Engineer: Which surface does this antibody Fv cover?

Analyst: A helical patch of charged and nonpolar side chains on an ABM domain-containing protein from Acetobacteraceae. Structures and binding effects alike are computed, not measured, and may be mistaken.

Engineer: The target is: MFIAMNRFKVRPDSEDMFLARWLDREVSLCGVPGFVAIRFMKGDVYETYILYASETTWVSREAFDDWKQSDVFRTAHRTAGQGEMLTIERRESNGFEVLKTVSALS

The starting Fv is: VH: QVQLQESGPGLVKPSQTLSLTCSFSGFSSSTSGLNGGWIRQPSGKGLEWLAHIDQLDRKRYNPSLKSRLTISKDTSKNQVSLKITSVTAADTAVYFCAHINFFLGKLDYWGQGTLVTVSS VL: DIQMTQSTSSLSASVGDRVTITCRASQSINNYLNWYQQKPGKAVKLLIYYADELESGVPSRFSGSGSGTDYTLTISSLQQEDFATYFCQQGNTLDFTFGQGTKLEIK

Predicted complex (target, then binder):
Amino acid sequence: MFIAMNRFKVRPDSEDMFLARWLDREVSLCGVPGFVAIRFMKGDVYETYILYASETTWVSREAFDDWKQSDVFRTAHRTAGQGEMLTIERRESNGFEVLKTVSALS
Amino acid sequence: QVQLQESGPGLVKPSQTLSLTCSFSGFSSSTSGLNGGWIRQPSGKGLEWLAHIDQLDRKRYNPSLKSRLTISKDTSKNQVSLKITSVTAADTAVYFCAHINFFLGKLDYWGQGTLVTVSS
Amino acid sequence: DIQMTQSTSSLSASVGDRVTITCRASQSINNYLNWYQQKPGKAVKLLIYYADELESGVPSRFSGSGSGTDYTLTISSLQQEDFATYFCQQGNTLDFTFGQGTKLEIK
């Protein structure tokens, strides 16, 4: 299992536009091989920025890499550079291989 | 097959409150959320954006009218509503509701519009 | 507030003509420019979004172009059903604004 994470340091005066853009972003992931889930999250508020993150879960790193090289990815991210004015710096992107999962009751 | 339908009073007297309701149907449930907005068009004139509300219930109003506008939604009924207080003849217009895609800032589906006349 | 200007309020053309309609923003809108068609008695229809993307179900004779502050809608071969009023709208800010409209009259 592989987790791709993006972190955004959003300017406080741009939070409304950032949320409007990100919450309505049409990303057709439901039919993508190996896609499991996506979470879009608000983090802590700091003096110069508000932390936001997206977490996308994949069955494997290979599935994520295949998606990133697909035409679906290219089309969905055509406007990705337009959001850089809403953040204090370029987004931080990291990938994580899940080594262990501990679940609560189920 | 997304459909929007405006419902309004047709005629309103000056100084009263104009209430409008937009019913949404044909959306594939929660994927886009209930993102709606209101636009008006006085006879022979252009389109004027009034207000919108997003899936997190965040509200935005046209600054020139902000003190008189209230937008709200009822997700259980798939409805977005607008109130305009203290109406005058200048508020006579066709009122449209629309679905909004905020990622692209576009109004992708519109209702047919409803005429509201403010007259004694 | 971003003002949108359509300098031509009405335009006459014949079936088969190539027609262009212009829209200018008071500041850069980063291609967040949409075009709409309004016909009497009908719901407004989105034609073009993000300056040059064709909305699903819209005939390919419609196209959009431009960047920054200057944008155009083109109808490559005018049809009888294209008699309508055309509006531009900016979505670069959350305070949406529209052009005044251009009425296309077919001779």

Numbering runs sequentially along each chain, and antibody residues are marked heavy or light. What does heavy N101→D do?

Analyst: The asparagine only grazes target D24. The swap is predicted to boost binding and is kept. The aspartate sits near the like charge of D24, and heavy F102 loses its backbone hydrogen bond to target R21, so the contacts don't explain the gain.

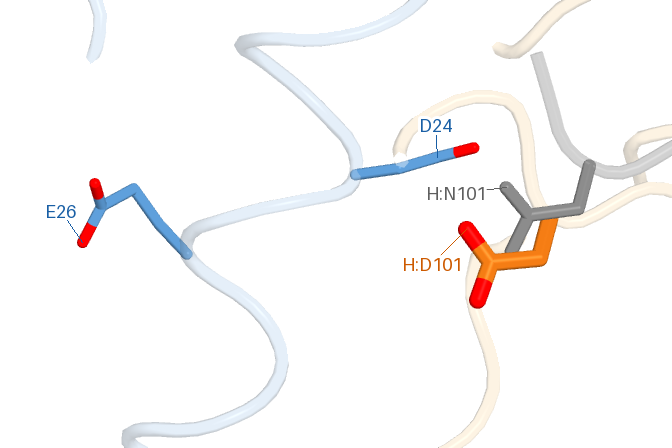
Heavy N101→D near target D24 and E26, with the old side chain gray, the new orange and target residues blue. Dashes in these pictures mark polar contacts in a single prediction; a bond that most other predictions lack is treated as absent in the text.

Engineer: And heavy L104→F?

Analyst: The leucine brushes target T79. Predicted binding is essentially unchanged, so leucine stays. The new ring and heavy F103 both rest against T79, and heavy Q55 against target L23, without evident benefit.

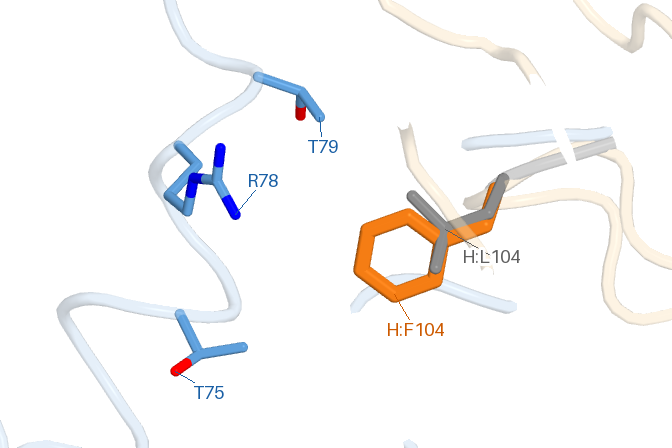
Heavy L104→F near target T75, R78 and T79.

Engineer: What about light Y49→H with light Y50→T?

Analyst: Light Y49 has no consistent contact, while light Y50 lies against target R78 and T79. By the score, this mutant is inferior to the best design so far. Histidine finds no partner and threonine hardly reaches T79, so lost aromatic packing may be responsible.

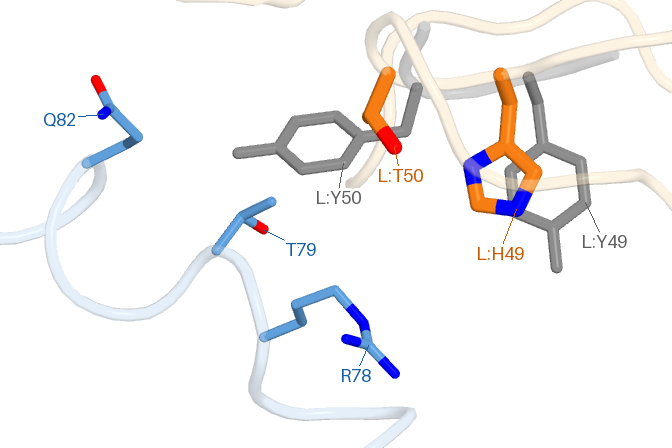
Light Y49→H and Y50→T near target R78, T79 and Q82.

Engineer: Heavy S32→Y with heavy F102→P?

Analyst: The serine skims target D24 and V27; the phenylalanine covers target A20 and hydrogen-bonds to D24 through its backbone. Predicted binding is sharply reduced, and no reliable complex emerges. Proline lacks a backbone NH, which could break that bond, though tyrosine may contribute.

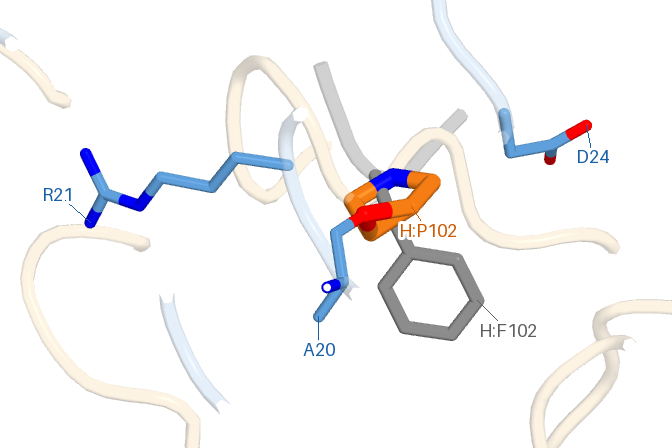
Heavy F102→P near target A20, R21 and D24.

Engineer: Light Y50→R alone?

Analyst: Replacing the ring that meets target R78 and T79 is predicted to be very damaging. The binding geometry becomes uncertain. Arginine may repel R78, and both replacements here suggest that the ring matters.

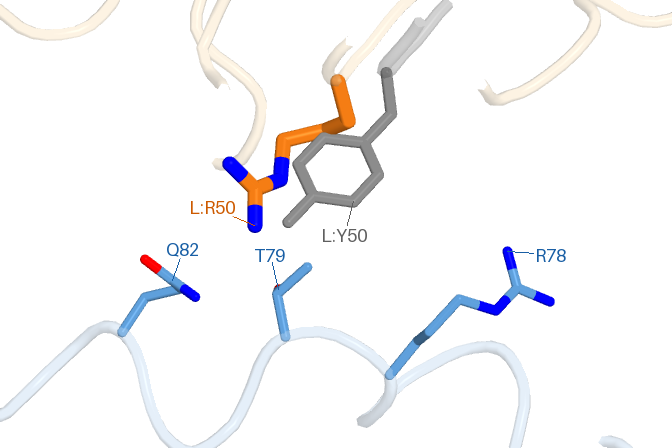
Light Y50→R near target R78, T79 and Q82.

Engineer: How about heavy R58→L with light L94→V?

Analyst: The arginine forms a salt bridge and hydrogen bond with target D16 and touches target L19; the leucine contacts target D16 and M17. The pair is predicted to diminish binding greatly, leaving no dependable placement. Losing the charge pairing is a plausible cause, but neither swap is isolated.

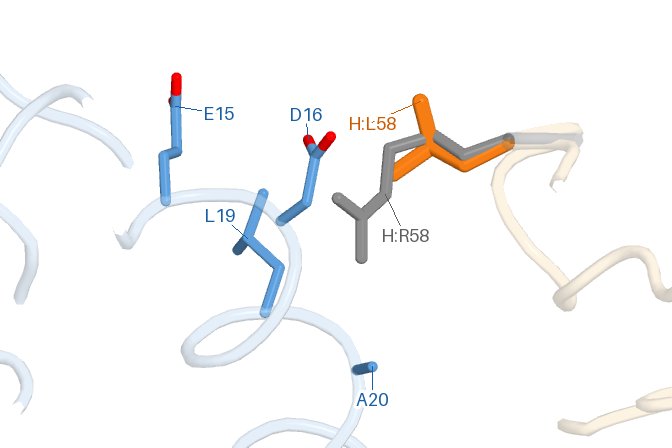
Heavy R58→L, overlaid on the earlier pose, near target E15, D16, L19 and A20.

Engineer: Heavy N35→T with light Y49→E?

Analyst: The asparagine hydrogen-bonds to target D24, and the tyrosine has no stable partner. The swaps are predicted to be tolerated, without gain, and aren't kept. Threonine scarcely reaches D24, while glutamate forms a salt bridge with target R78, perhaps offsetting that loss.

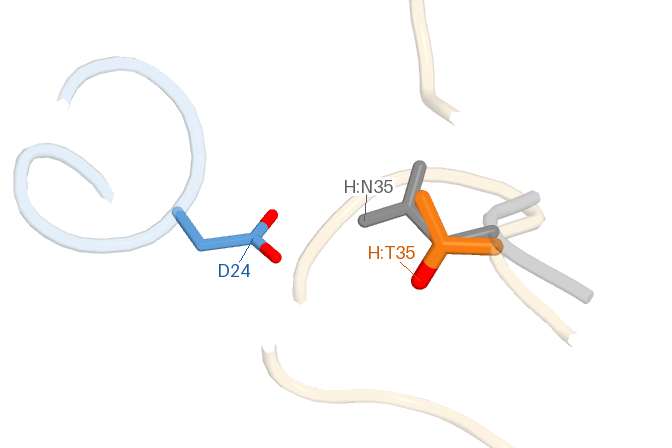
Heavy N35→T near target D24.

Engineer: Heavy L56→Y with heavy F102→N?

Analyst: The leucine sits against target L23; the phenylalanine contacts target A20 and, through its backbone, D24. This mutant is far inferior by the score and cannot be placed reliably. Crowding at L23 or lost nonpolar contact at A20 could explain it.

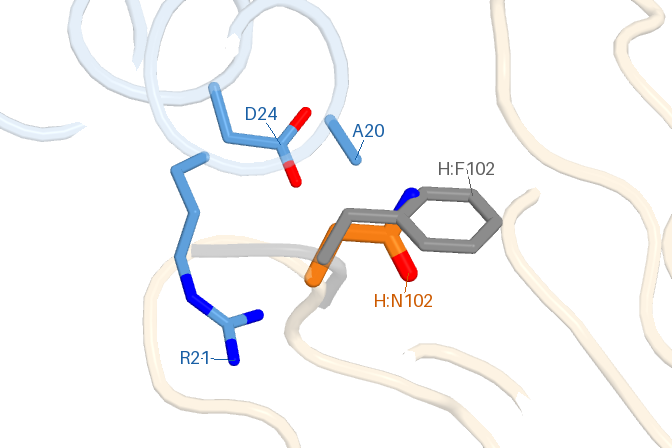
Heavy F102→N near target A20, R21 and D24.

Engineer: What happens with heavy F103→A and light D95→E?

Analyst: The phenylalanine leans on target D24 and R25; the aspartate has no lasting contact. Predicted binding is improved, and both swaps carry forward. Alanine retains those contacts, while glutamate stays unengaged. Heavy F102 regains its backbone bond to target R21, and heavy R60 gains a salt bridge with target D16. A smaller side chain may let the loop settle, though the credit can't be divided.

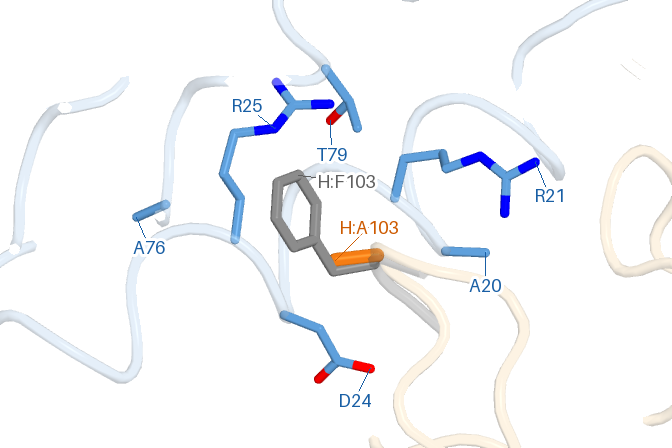
Heavy F103→A near target A20, R21, D24 and R25.

Engineer: Heavy D101→T with heavy F102→L?

Analyst: The aspartate lies near target D24; the phenylalanine covers target A20, with backbone bonds to R21 and D24. The pair is predicted to diminish binding. Leucine preserves those contacts and threonine meets D24, but heavy A103 loses its packing against target D24 and R25. Other contacts form too, so the cause is unclear.

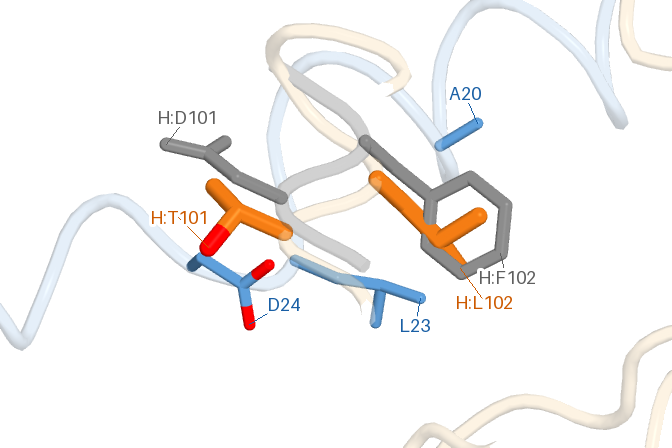
Heavy D101→T and F102→L near target A20, L23 and D24.

Engineer: Heavy G105→Y with light E53→D?

Analyst: The glycine grazes target R21, and the glutamate makes a salt bridge with target R78. Predicted binding is greatly reduced, with no trustworthy arrangement. Tyrosine may not fit, or the shorter acid may reach R78 poorly.

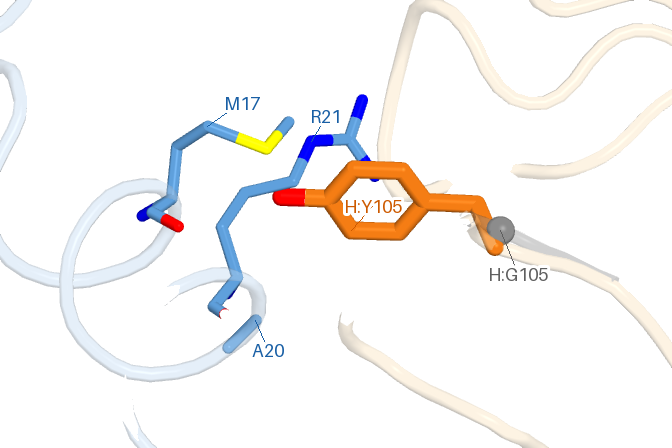
Heavy G105→Y, overlaid on the earlier pose, near target M17, A20 and R21.

Engineer: And heavy A103→Y with light Y32→W?

Analyst: The alanine touches target D24 and R25; light Y32 spans target R21, T79 and Q82. The combination is predicted to be severely damaging. The new tyrosine hydrogen-bonds to the backbone of target A76, and tryptophan to Q82, but heavy F102 loses its bond to R21. The added bulk may displace the loop.

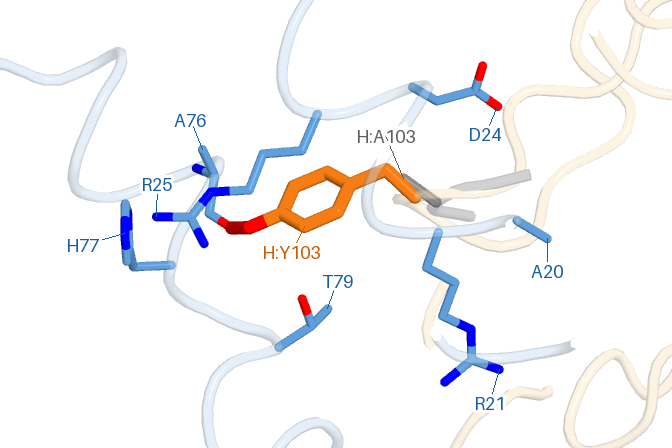
Heavy A103→Y near target R21, D24, R25 and A76.

Engineer: Light G91→S?

Analyst: The glycine backbone hydrogen-bonds to target R21. The mutant is far inferior by the score, and its position on the target is uncertain. This spot may need glycine's small size or backbone flexibility.

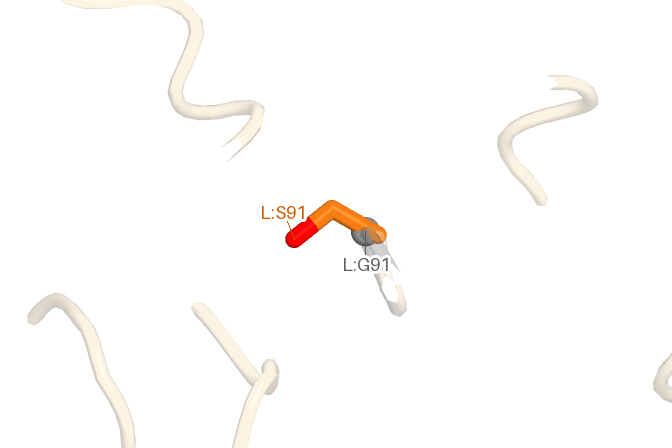
Light G91→S, overlaid on the earlier pose, with no target residue close enough to draw.

Engineer: Light D52→I?

Analyst: The aspartate forms a salt bridge with target R78. Predicted binding is reduced. Isoleucine makes no consistent contact, and light N30 loses a backbone hydrogen bond to target Q82. The missing negative charge probably matters.

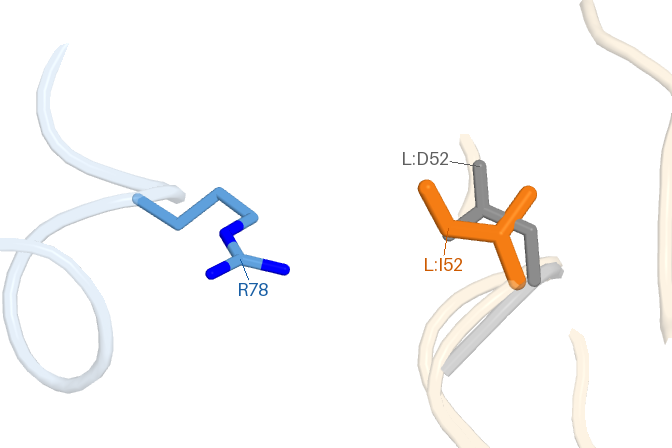
Light D52→I near target R78.

Engineer: What about light Y32→S?

Analyst: The ring lies across target R21, T79 and Q82. Removing it is predicted to diminish binding steeply, and no convincing complex remains. Serine is probably too small to span those residues.

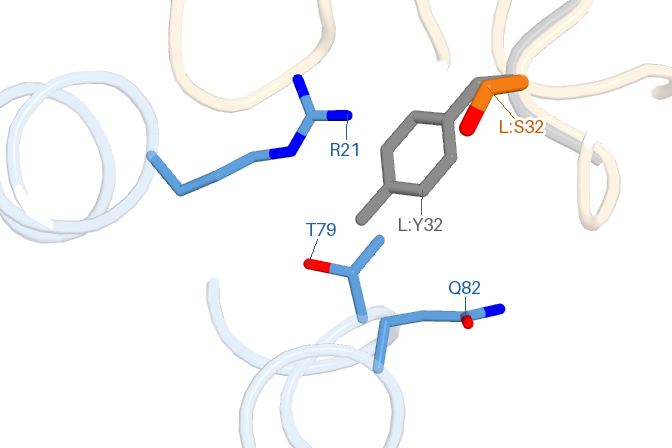
Light Y32→S, overlaid on the earlier pose, near target R21, T79 and Q82.

Engineer: Heavy D101→N with heavy L104→F?

Analyst: The aspartate neighbors target D24, and the leucine skims target R21 and T79. The pair is predicted to be advantageous and is kept. The restored asparagine brushes target D24 and V27, and phenylalanine rests on T79. Light Y32 gains a hydrogen bond to R21, and light E53 a salt bridge with target R74. Less repulsion and fuller packing may help, but earlier the aspartate was favored and phenylalanine neutral, so the benefit seems to depend on context.

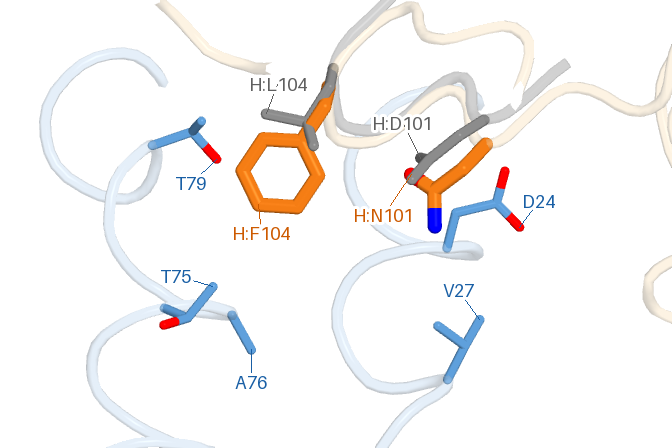
Heavy D101→N and L104→F near target D24, V27, T75, A76 and T79.

Engineer: Light Y49→I?

Analyst: The tyrosine now rests against target T75. The mutant is inferior by the score. Isoleucine only grazes target R78, heavy F104 loses its packing on target T79, and light E53 its bridge to target R74. Since glutamate was tolerated earlier alongside another swap, the ring may matter mainly in this setting.

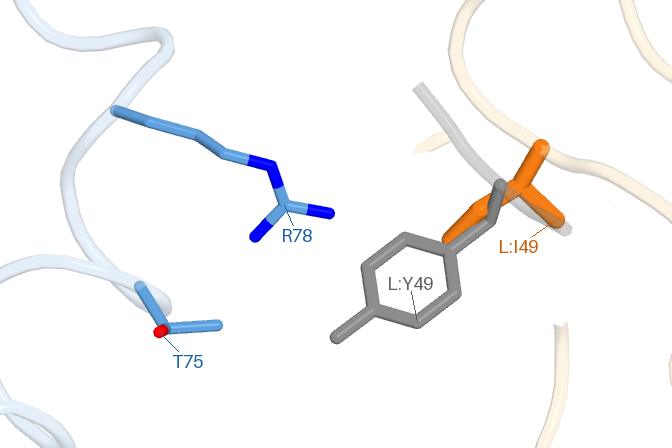
Light Y49→I near target T75 and R78.

Engineer: Which design comes out best overall?

Analyst: The one carrying heavy F103→A, heavy L104→F and light D95→E. It is far superior to the start by the score, with a confidently modelled interface: VH: QVQLQESGPGLVKPSQTLSLTCSFSGFSSSTSGLNGGWIRQPSGKGLEWLAHIDQLDRKRYNPSLKSRLTISKDTSKNQVSLKITSVTAADTAVYFCAHINFAFGKLDYWGQGTLVTVSS VL: DIQMTQSTSSLSASVGDRVTITCRASQSINNYLNWYQQKPGKAVKLLIYYADELESGVPSRFSGSGSGTDYTLTISSLQQEDFATYFCQQGNTLEFTFGQGTKLEIK

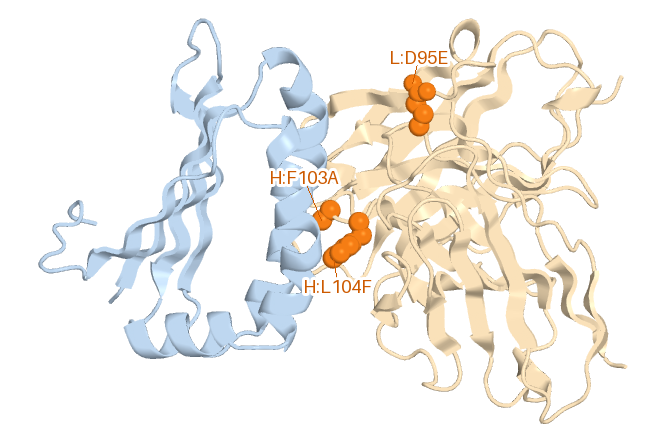
The final complex, with the target pale blue, the binder pale orange and side chains that differ from the start as orange spheres.

Engineer: So what does this target want from a binder?

Analyst: The predictions favor complementary charges: acids at light 52 and 53 facing target R78 and R74, and arginine at heavy 58 facing target D16. They favor tyrosines at light 32 and 50 around target T79 and Q82, and at light 49 against target T75. Target R21 and D24 take backbone hydrogen bonds, with glycine preferred at light 91 and phenylalanine at heavy 102. Beside these, a small heavy 103 and an aromatic heavy 104 do well, although the support for these heavy-chain choices and light 53 comes from paired swaps. The predictions argue against shrinking those tyrosines, placing positive charge near target R78, or adding bulk at light 91 and, less certainly, heavy 103 and 105.